# Design review: a minibinder for a BrnT family toxin

Target, a bacterial BrnT family toxin: MWLDLSQSEGFEWDEGNQAKSLEKHGITQLETEESFFNFYIVFPDQRHSQTEKRFGMYGQTQAGKLLFVAFTIRTRRIRIISARPANKKERKTYEETYKKAA

Starting binder, 92 residues: QVLQFNLGLMVRYLARRISRIKRDGKKYSKEDIDELEERLEELKEERRELKREIREARERGESPEVIREIRRRFQDRARDIIRKALRILKKQ

This is the structural model for those sequences.
């Protein structure tokens, strides 16, 4: 299942989440946002509370760094929960999906 | 899982960033703002042209492979446009 982000009006940040992603992983707000502007894969994230739908995304920054981004949709905006570098398994998934689409 | 690209998101993102900069973006020159607005208009044009080309290709009965190639060309161009805007946003 995939999520259509064409209706989203942009991004929403919680101050704590922005600082936490930068401090813990060195991922800036701009890097996270730009990762949605290359080819990306989005999927539901079933490992968290059911009080609010949560999604995961694999996307590349402008420099080519692959990220995993956790987010929700609120008021037609993408609310970023966290961003980090993709791990080896996640990178392999992205690369395999990319090759099939090419 | 499906690779996706979203031109509408790029348009709305940049429009929102320009509005914010005009309100309280003291570190951006008028030239910076003018260039960001040009990039926004380019993205809007690409969105319109993509919709038109997809519609016309479907009316001609083009294969799914042709449709995918049209999308890829527009994705490449839109990515170049938004990257120019992002460089301005990052340099400040």
């Amino acid at each position: 299942m995939w999520l259509d982000l064409s209706q989203s009006e942009g991004f929403e940040w919680d101050e704590g989440n922005q600082a936490k992603s930068l401090e813990k992983h060195g991922i800036t707000q701009l890097e996270t946002e730009e990762s949605f502007f290359n080819f990306y894969i989005v999927f539901p994230d079933q490992r968290h509370s059911q009080t609010e739908k949560r999604f995961g995304m694999y996307g590349q920054t402008q420099a080519g760094k692959l990220l995993f981004v956790a987010f929700t949709i609120r008021t037609r905006r993408i609310r970023i929960i966290s961003a980090r570098p993709a791990n080896k398994k996640e990178r392999k998934t992205y690369e395999e999906t990319y090759k099939k689409a090419a | 899982q499906v690779l996706q690209f979203n031109l509408g998101l790029m348009v709305r993102y940049l429009a929102r960033r320009i509005s914010r900069i005009k309100r309280d973006g003291k570190k951006y020159s008028k030239e910076d703002i003018d260039e960001l607005e040009e990039r926004l208009e380019e993205l809007k044009e690409e969105r319109r042209e993509l919709k038109r080309e997809i519609r016309e290709a479907r009316e001609r009965g083009e294969s799914p492979e042709v449709i995918r190639e049209i999308r890829r060309r527009f994705q490449d161009r839109a990515r170049d446009i938004i990257r120019k805007a992002l460089r301005i946003l990052k340099k400040q």

The site centred on the target's exposed F37 and F39, flanked by acidic E33 and E34 and by Y40 and I41. The binder met it with its N-terminal loop, helix 1 and helix 3. All structures and binding effects here were computed rather than observed. Each mutant was built on, and compared with, the best design so far, called the incumbent.

## 1. R72L

Binder R72, in helix 3, had hydrogen-bonded to the backbone of target A101. Relative to the incumbent, R72L was predicted to bind about the same, and it was not kept. The leucine packed against target F39, perhaps offsetting the lost bond.

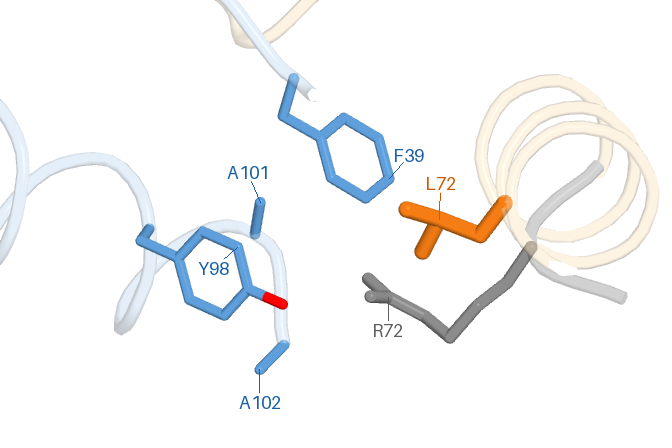
R72L near target F39, Y98, A101 and A102, with the old side chain gray, the new one orange and target residues blue. These views use one predicted model apiece and draw its polar contacts as dashes; some don't hold up in repeat predictions, and the text doesn't count them.

## 2. Q1L and Y13W

Binder Q1 had rested on target I41. Y13, in helix 1, had packed against target F11 and F37 and hydrogen-bonded to E33. Per the model, the pair probably left recognition intact, and the incumbent stayed. L1 and W13 preserved those contacts and the larger ring reached target L30, but binder L3 lost target Y94, so gains and losses may have cancelled.

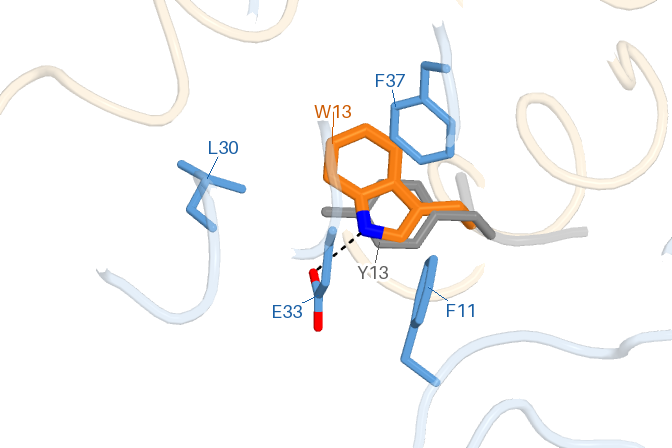
Y13W beside target F11, L30, E33 and F37.

## 3. Q1L and R12K

Binder Q1 had touched target I41, while R12, in helix 1, had bonded to the backbone of target S6 and lain against Q7 and E9. Edited this way, the binder was expected to bind more strongly, and it became the incumbent. L1 stayed on target I41, and K12 stayed on E9, though near the like-charged R76. Binder Q4, L9 and L86 gained contacts, suggesting a better overall fit, but neither mutation was tested alone.

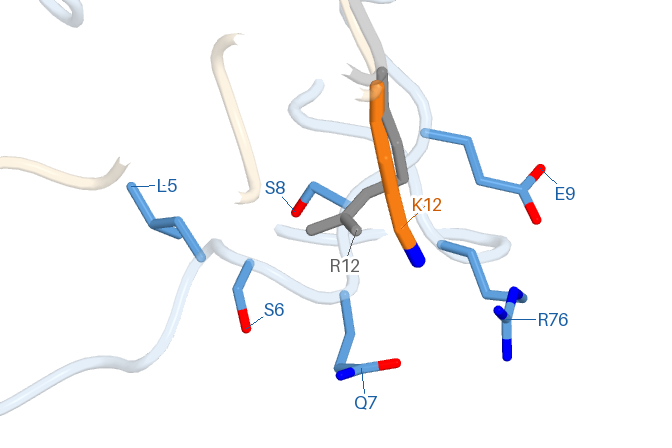
R12K among target L5, S6, Q7, S8, E9 and R76.

## 4. L9I, K12W, R16M and K90M

In helix 1, binder L9 had nestled among target L5, F36, F37 and I78, K12 against E9, and R16 against R77. K90, in helix 3, had formed a salt bridge with target E34. With these mutations came far looser predicted binding, and the mutant was dropped. The model could not place it reliably. Branching at position 9, bulk at 12 or the lost salt bridge could each have contributed.

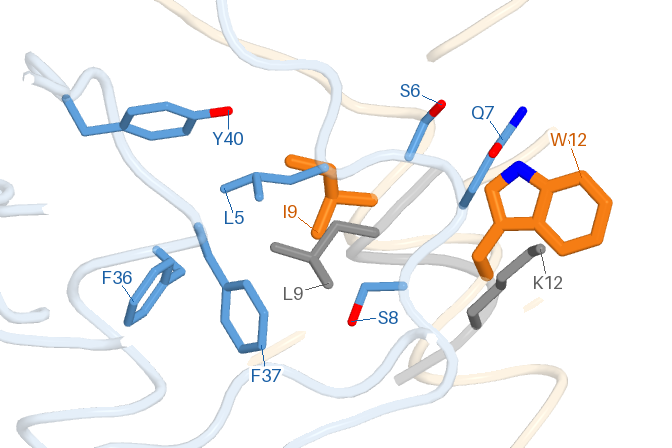
L9I and K12W near target L5, S6, F36, F37 and Y40.

## 5. M10F and Y13W

Binder M10 and Y13 had both lain against target F37, with Y13 also engaging F11 and E33. Compared with the incumbent, the mutant was predicted to bind worse and was set aside. Both new rings met target F37, but binder L9 lost target L5 and F36, and K12 lost E9. The combined bulk may have shifted helix 1.

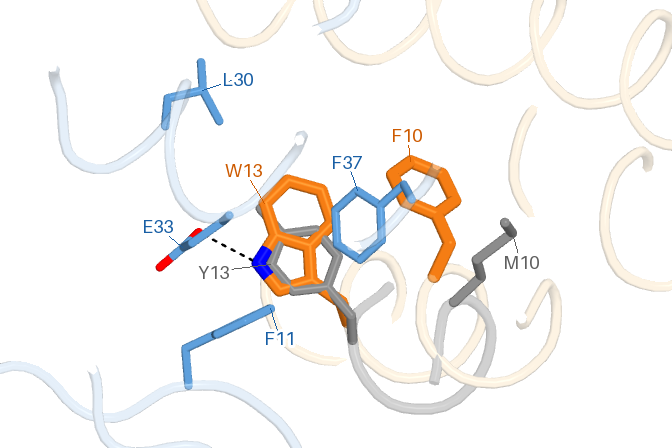
Y13W and M10F with target F11, L30, E33 and F37.

## 6. G8S, L9Q, Y13N and R72Y

Binder L9 and Y13 had covered the hydrophobic patch around target F37. G8 had only grazed target S6, and R72 the area around F39. Per the model, these mutations probably impaired recognition severely, and they were rejected. No dependable pose emerged. Polar amides at 9 and 13 would cover that patch poorly, a plausible but unisolated cause.

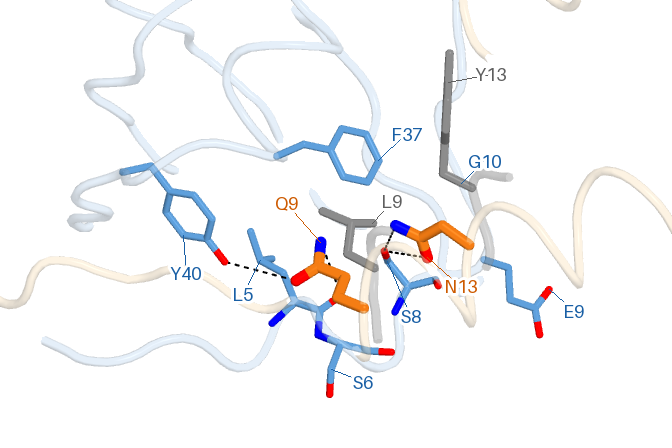
L9Q and Y13N near target L5, S6, E9, F37 and Y40.

## 7. Y13W and I82K

Binder Y13 had contacted target F11, E33 and F37, and I82, in helix 3, had packed on F37. So edited, the binder was expected to bind more strongly, and both mutations were carried forward. W13 kept the bond to target E33 and added L30. K82 hydrogen-bonded to target N38 and the F37 backbone, and binder N6 gained a bond to target Y40. Since Y13W had brought no gain in earlier pairings, the lysine's reach to polar groups may have mattered, alone or with the tryptophan.

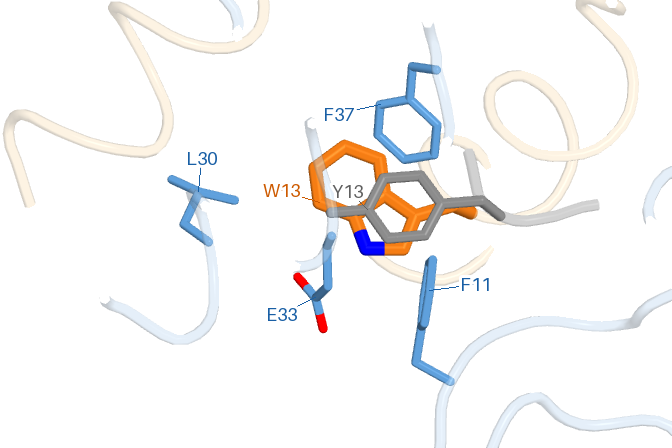
Y13W against target F11, L30, E33 and F37.

## 8. R68L

Binder R68, in helix 3, had touched target A101 and A102 and bonded to the A101 backbone. Introducing R68L gave tighter predicted binding and a new incumbent. Leucine packed on target F39 and A101, while binder R72 gained a hydrogen bond to target Y98. A compact nonpolar side chain likely suited the F39 ring better than a flexible, charged one.

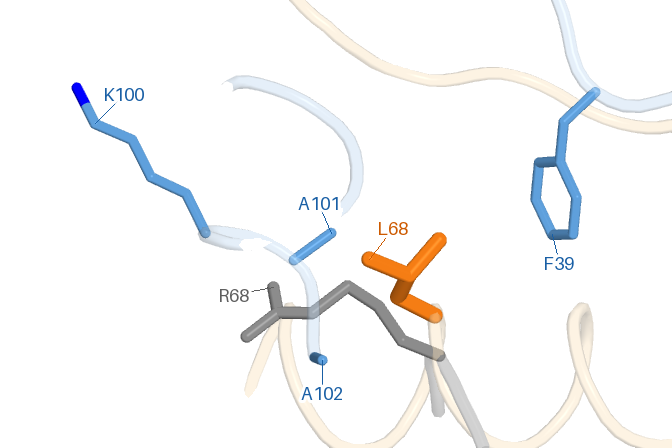
R68L beside target F39, K100, A101 and A102.

## 9. L3Y, Q4M, F5Y and R72Q

In the binder's loop, L3 had sat among target F39, I41, Y94 and Y98, Q4 had paired backbones with Y40, and F5 had covered N38 and F39. R72 had contacted target F39, Y98 and A102. Relative to the incumbent, the mutant was predicted to bind far worse and was discarded. Its placement was uncertain. Tyrosine may have been too large at position 3, though the other changes obscured the cause.

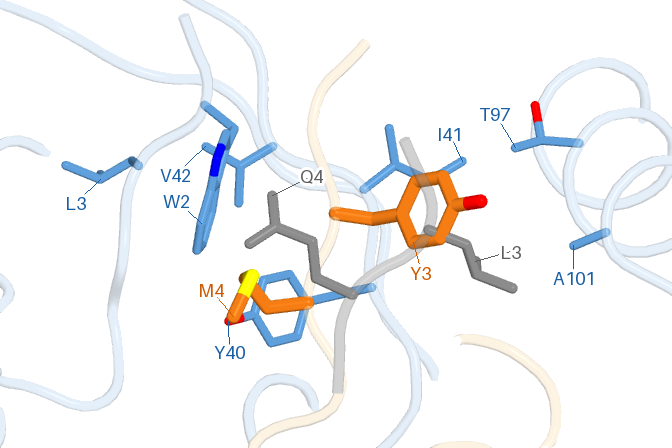
L3Y and Q4M, laid onto the incumbent's pose, near target W2, Y40, I41, T97 and A101.

## 10. R17N and L86E

Binder R17, in helix 1, had brushed target L30 and E33. L86, in helix 3, had packed against target E34 and Q62. Per the model, the pair probably weakened recognition sharply, and it was not kept. N17 made no lasting contact. E86 bonded to target Q62 but sat close to E34, making charge repulsion a likely contributor.

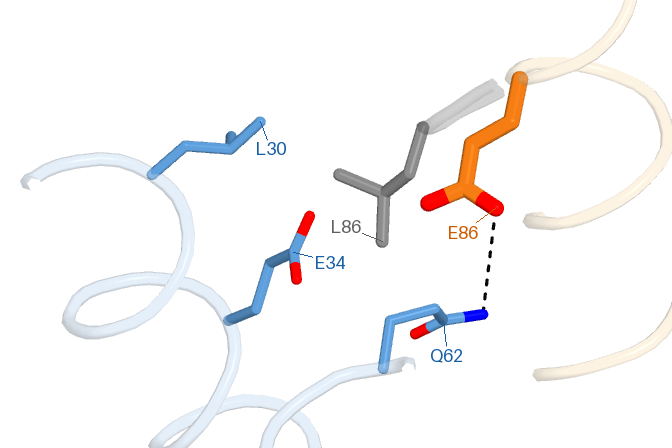
L86E near target L30, E34 and Q62.

## 11. N6A

Binder N6, just ahead of helix 1, had touched target S6 and hydrogen-bonded to Y40. With N6A, the binder was expected to bind far less strongly, so asparagine stayed. Alanine touched both residues but had no polar side chain to make the bond. That bond, and perhaps asparagine's ability to cap a helix, appeared to hold the loop in place.

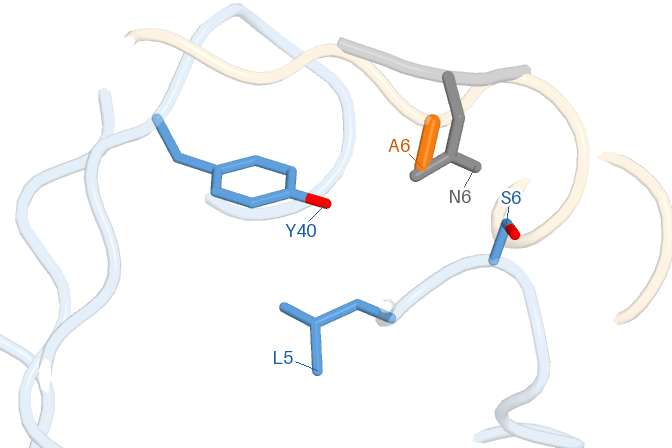
N6A beside target L5, S6 and Y40.

## 12. Q4K, E65K, F74Y and Q75R

Binder Q4 had packed on target W2 and Y40 and paired backbones with Y40. In helix 3, Q75 had engaged the ring and backbone of target F39, while E65 and F74 had made no lasting contact. Introducing the set gave tighter predicted binding, and all of it was carried forward. K4 kept the backbone pairing, and R75 lay on target F39 while bonding to N38. K65 only skimmed target A101 and A102, and Y74 stayed clear. R75 was a plausible contributor, but was never tested alone.

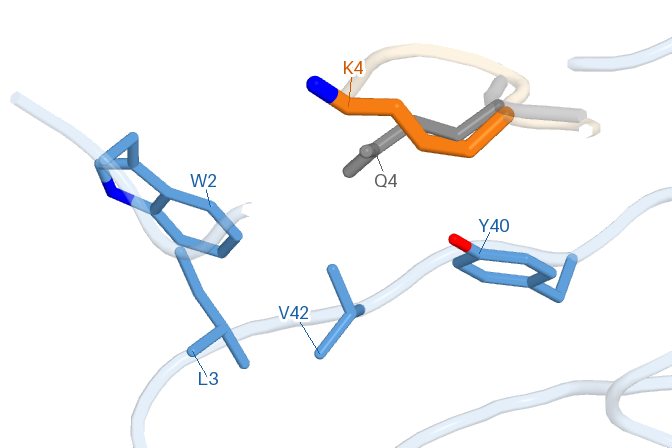
Q4K with target W2, L3, Y40 and V42.

## 13. G8P

Binder G8, early in helix 1, had made no persistent target contact. Against the incumbent, G8P was predicted to bind far worse and was rejected. Proline touched target S6, but binder N6 lost its bond to target Y40, and L9 lost F36 and I78. The rigid ring probably displaced these neighbours.

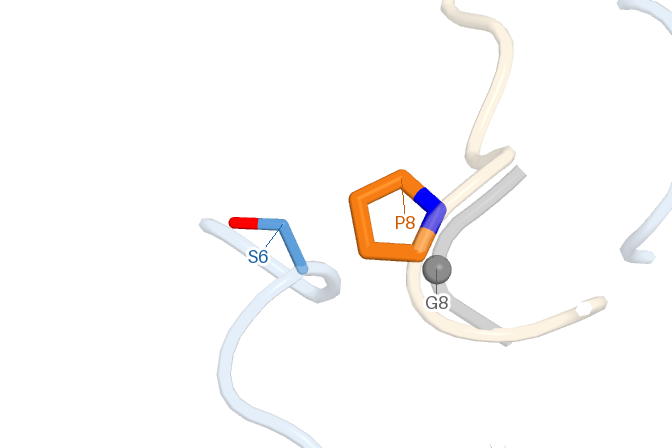
G8P beside target S6.

## 14. F5H, L9Y, P64M and R79T

Binder F5 had covered target N38 and F39, and L9 had packed among F36, F37 and I78. In helix 3, P64 had grazed target A101 and R79 had leaned on Q62. Per the model, the mutations probably impaired recognition greatly, and the incumbent stood. No trustworthy pose was found. Crowding at position 9 and polarity at 5 were both possible causes.

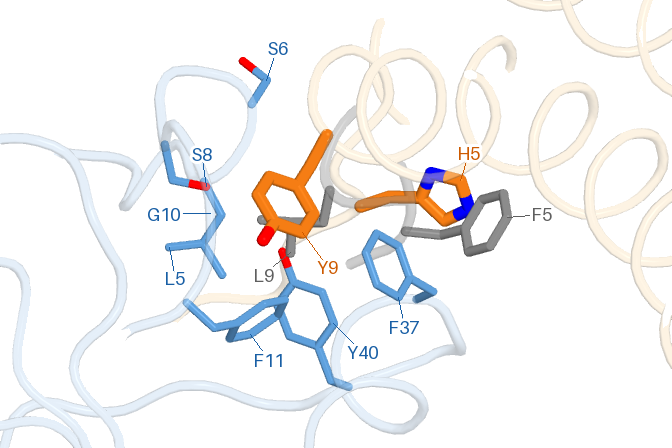
L9Y and F5H near target L5, S6, F11, F37 and Y40.

## 15. V2K and R47S

Binder V2, in the loop, had lightly touched target Y40, I41 and T97, and R47, in helix 2, had skimmed S6. Edited this way, the binder was expected to bind about as strongly, and neither change was kept. K2 remained just as marginal and S47 made no lasting contact, suggesting that both positions were peripheral.

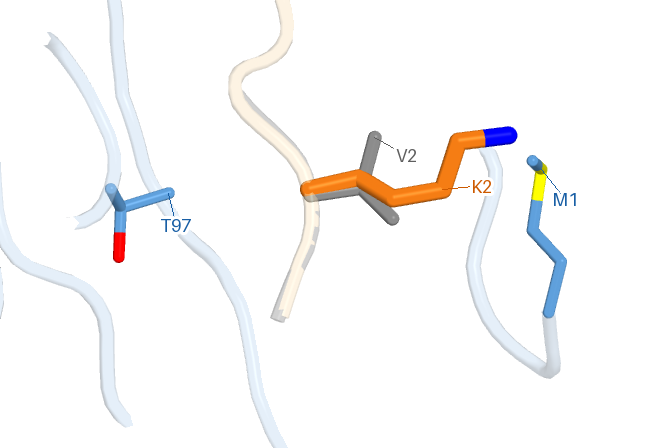
V2K near target M1 and T97.

## 16. L3S, K4Q, N6E and L68I

Binder L3 and L68 had both packed on target F39 and Y98, while K4 and N6 had hydrogen-bonded to Y40. Introducing these mutations gave far looser predicted binding, and they were dropped. The model found no convincing placement. Shrinking L3 and replacing N6 plausibly loosened the loop, though neither effect was isolated here.

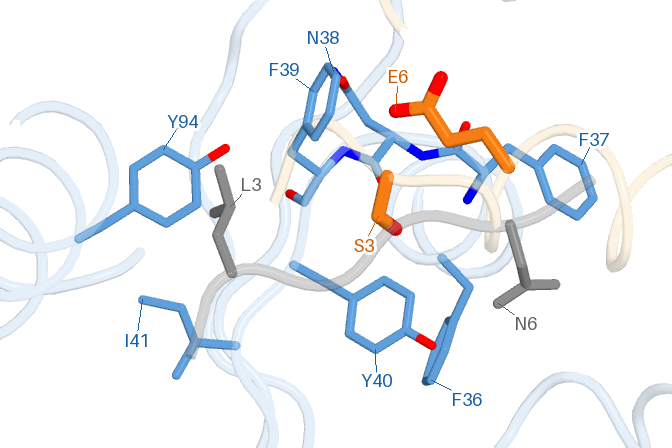
L3S and N6E, laid onto the incumbent's pose, near target F37, N38, F39, Y40, I41 and Y94.

## The final design

Mutant 12 was the best overall, with a confidently modelled interface and far better predicted binding than the start. It carried Q1L, Q4K, R12K, Y13W, E65K, R68L, F74Y, Q75R and I82K.

Final sequence: LVLKFNLGLMVKWLARRISRIKRDGKKYSKEDIDELEERLEELKEERRELKREIREARERGESPKVILEIRRRYRDRARDIKRKALRILKKQ

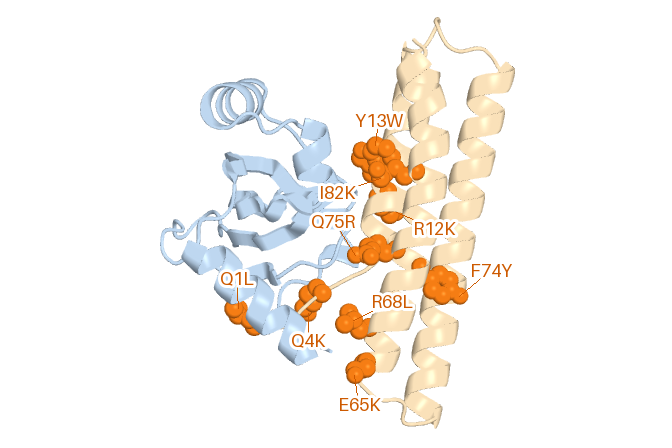
The final complex, with the target pale blue, the binder pale orange and side chains changed from the start as orange spheres.

## What this target wants

The predictions favored nonpolar cover for target F37 and F39. Binder L9, M10 and W13 covered F37, while L3, F5, L68 and the stems of R71, R72 and R75 surrounded F39. At target Y40, they favored backbone pairing from binder position 4, whether glutamine or lysine, and a hydrogen bond from N6. Around the rim, long basic side chains fitted: binder K12 and K82 formed salt bridges with target E9 and E34, and R75 bonded to N38.

The clearest predicted liabilities were alanine at binder position 6 and proline at 8. Combined mutations also argued, less directly, against an acid at 86, paired bulky rings at 10 and 13, and replacing L3, F5 or L9.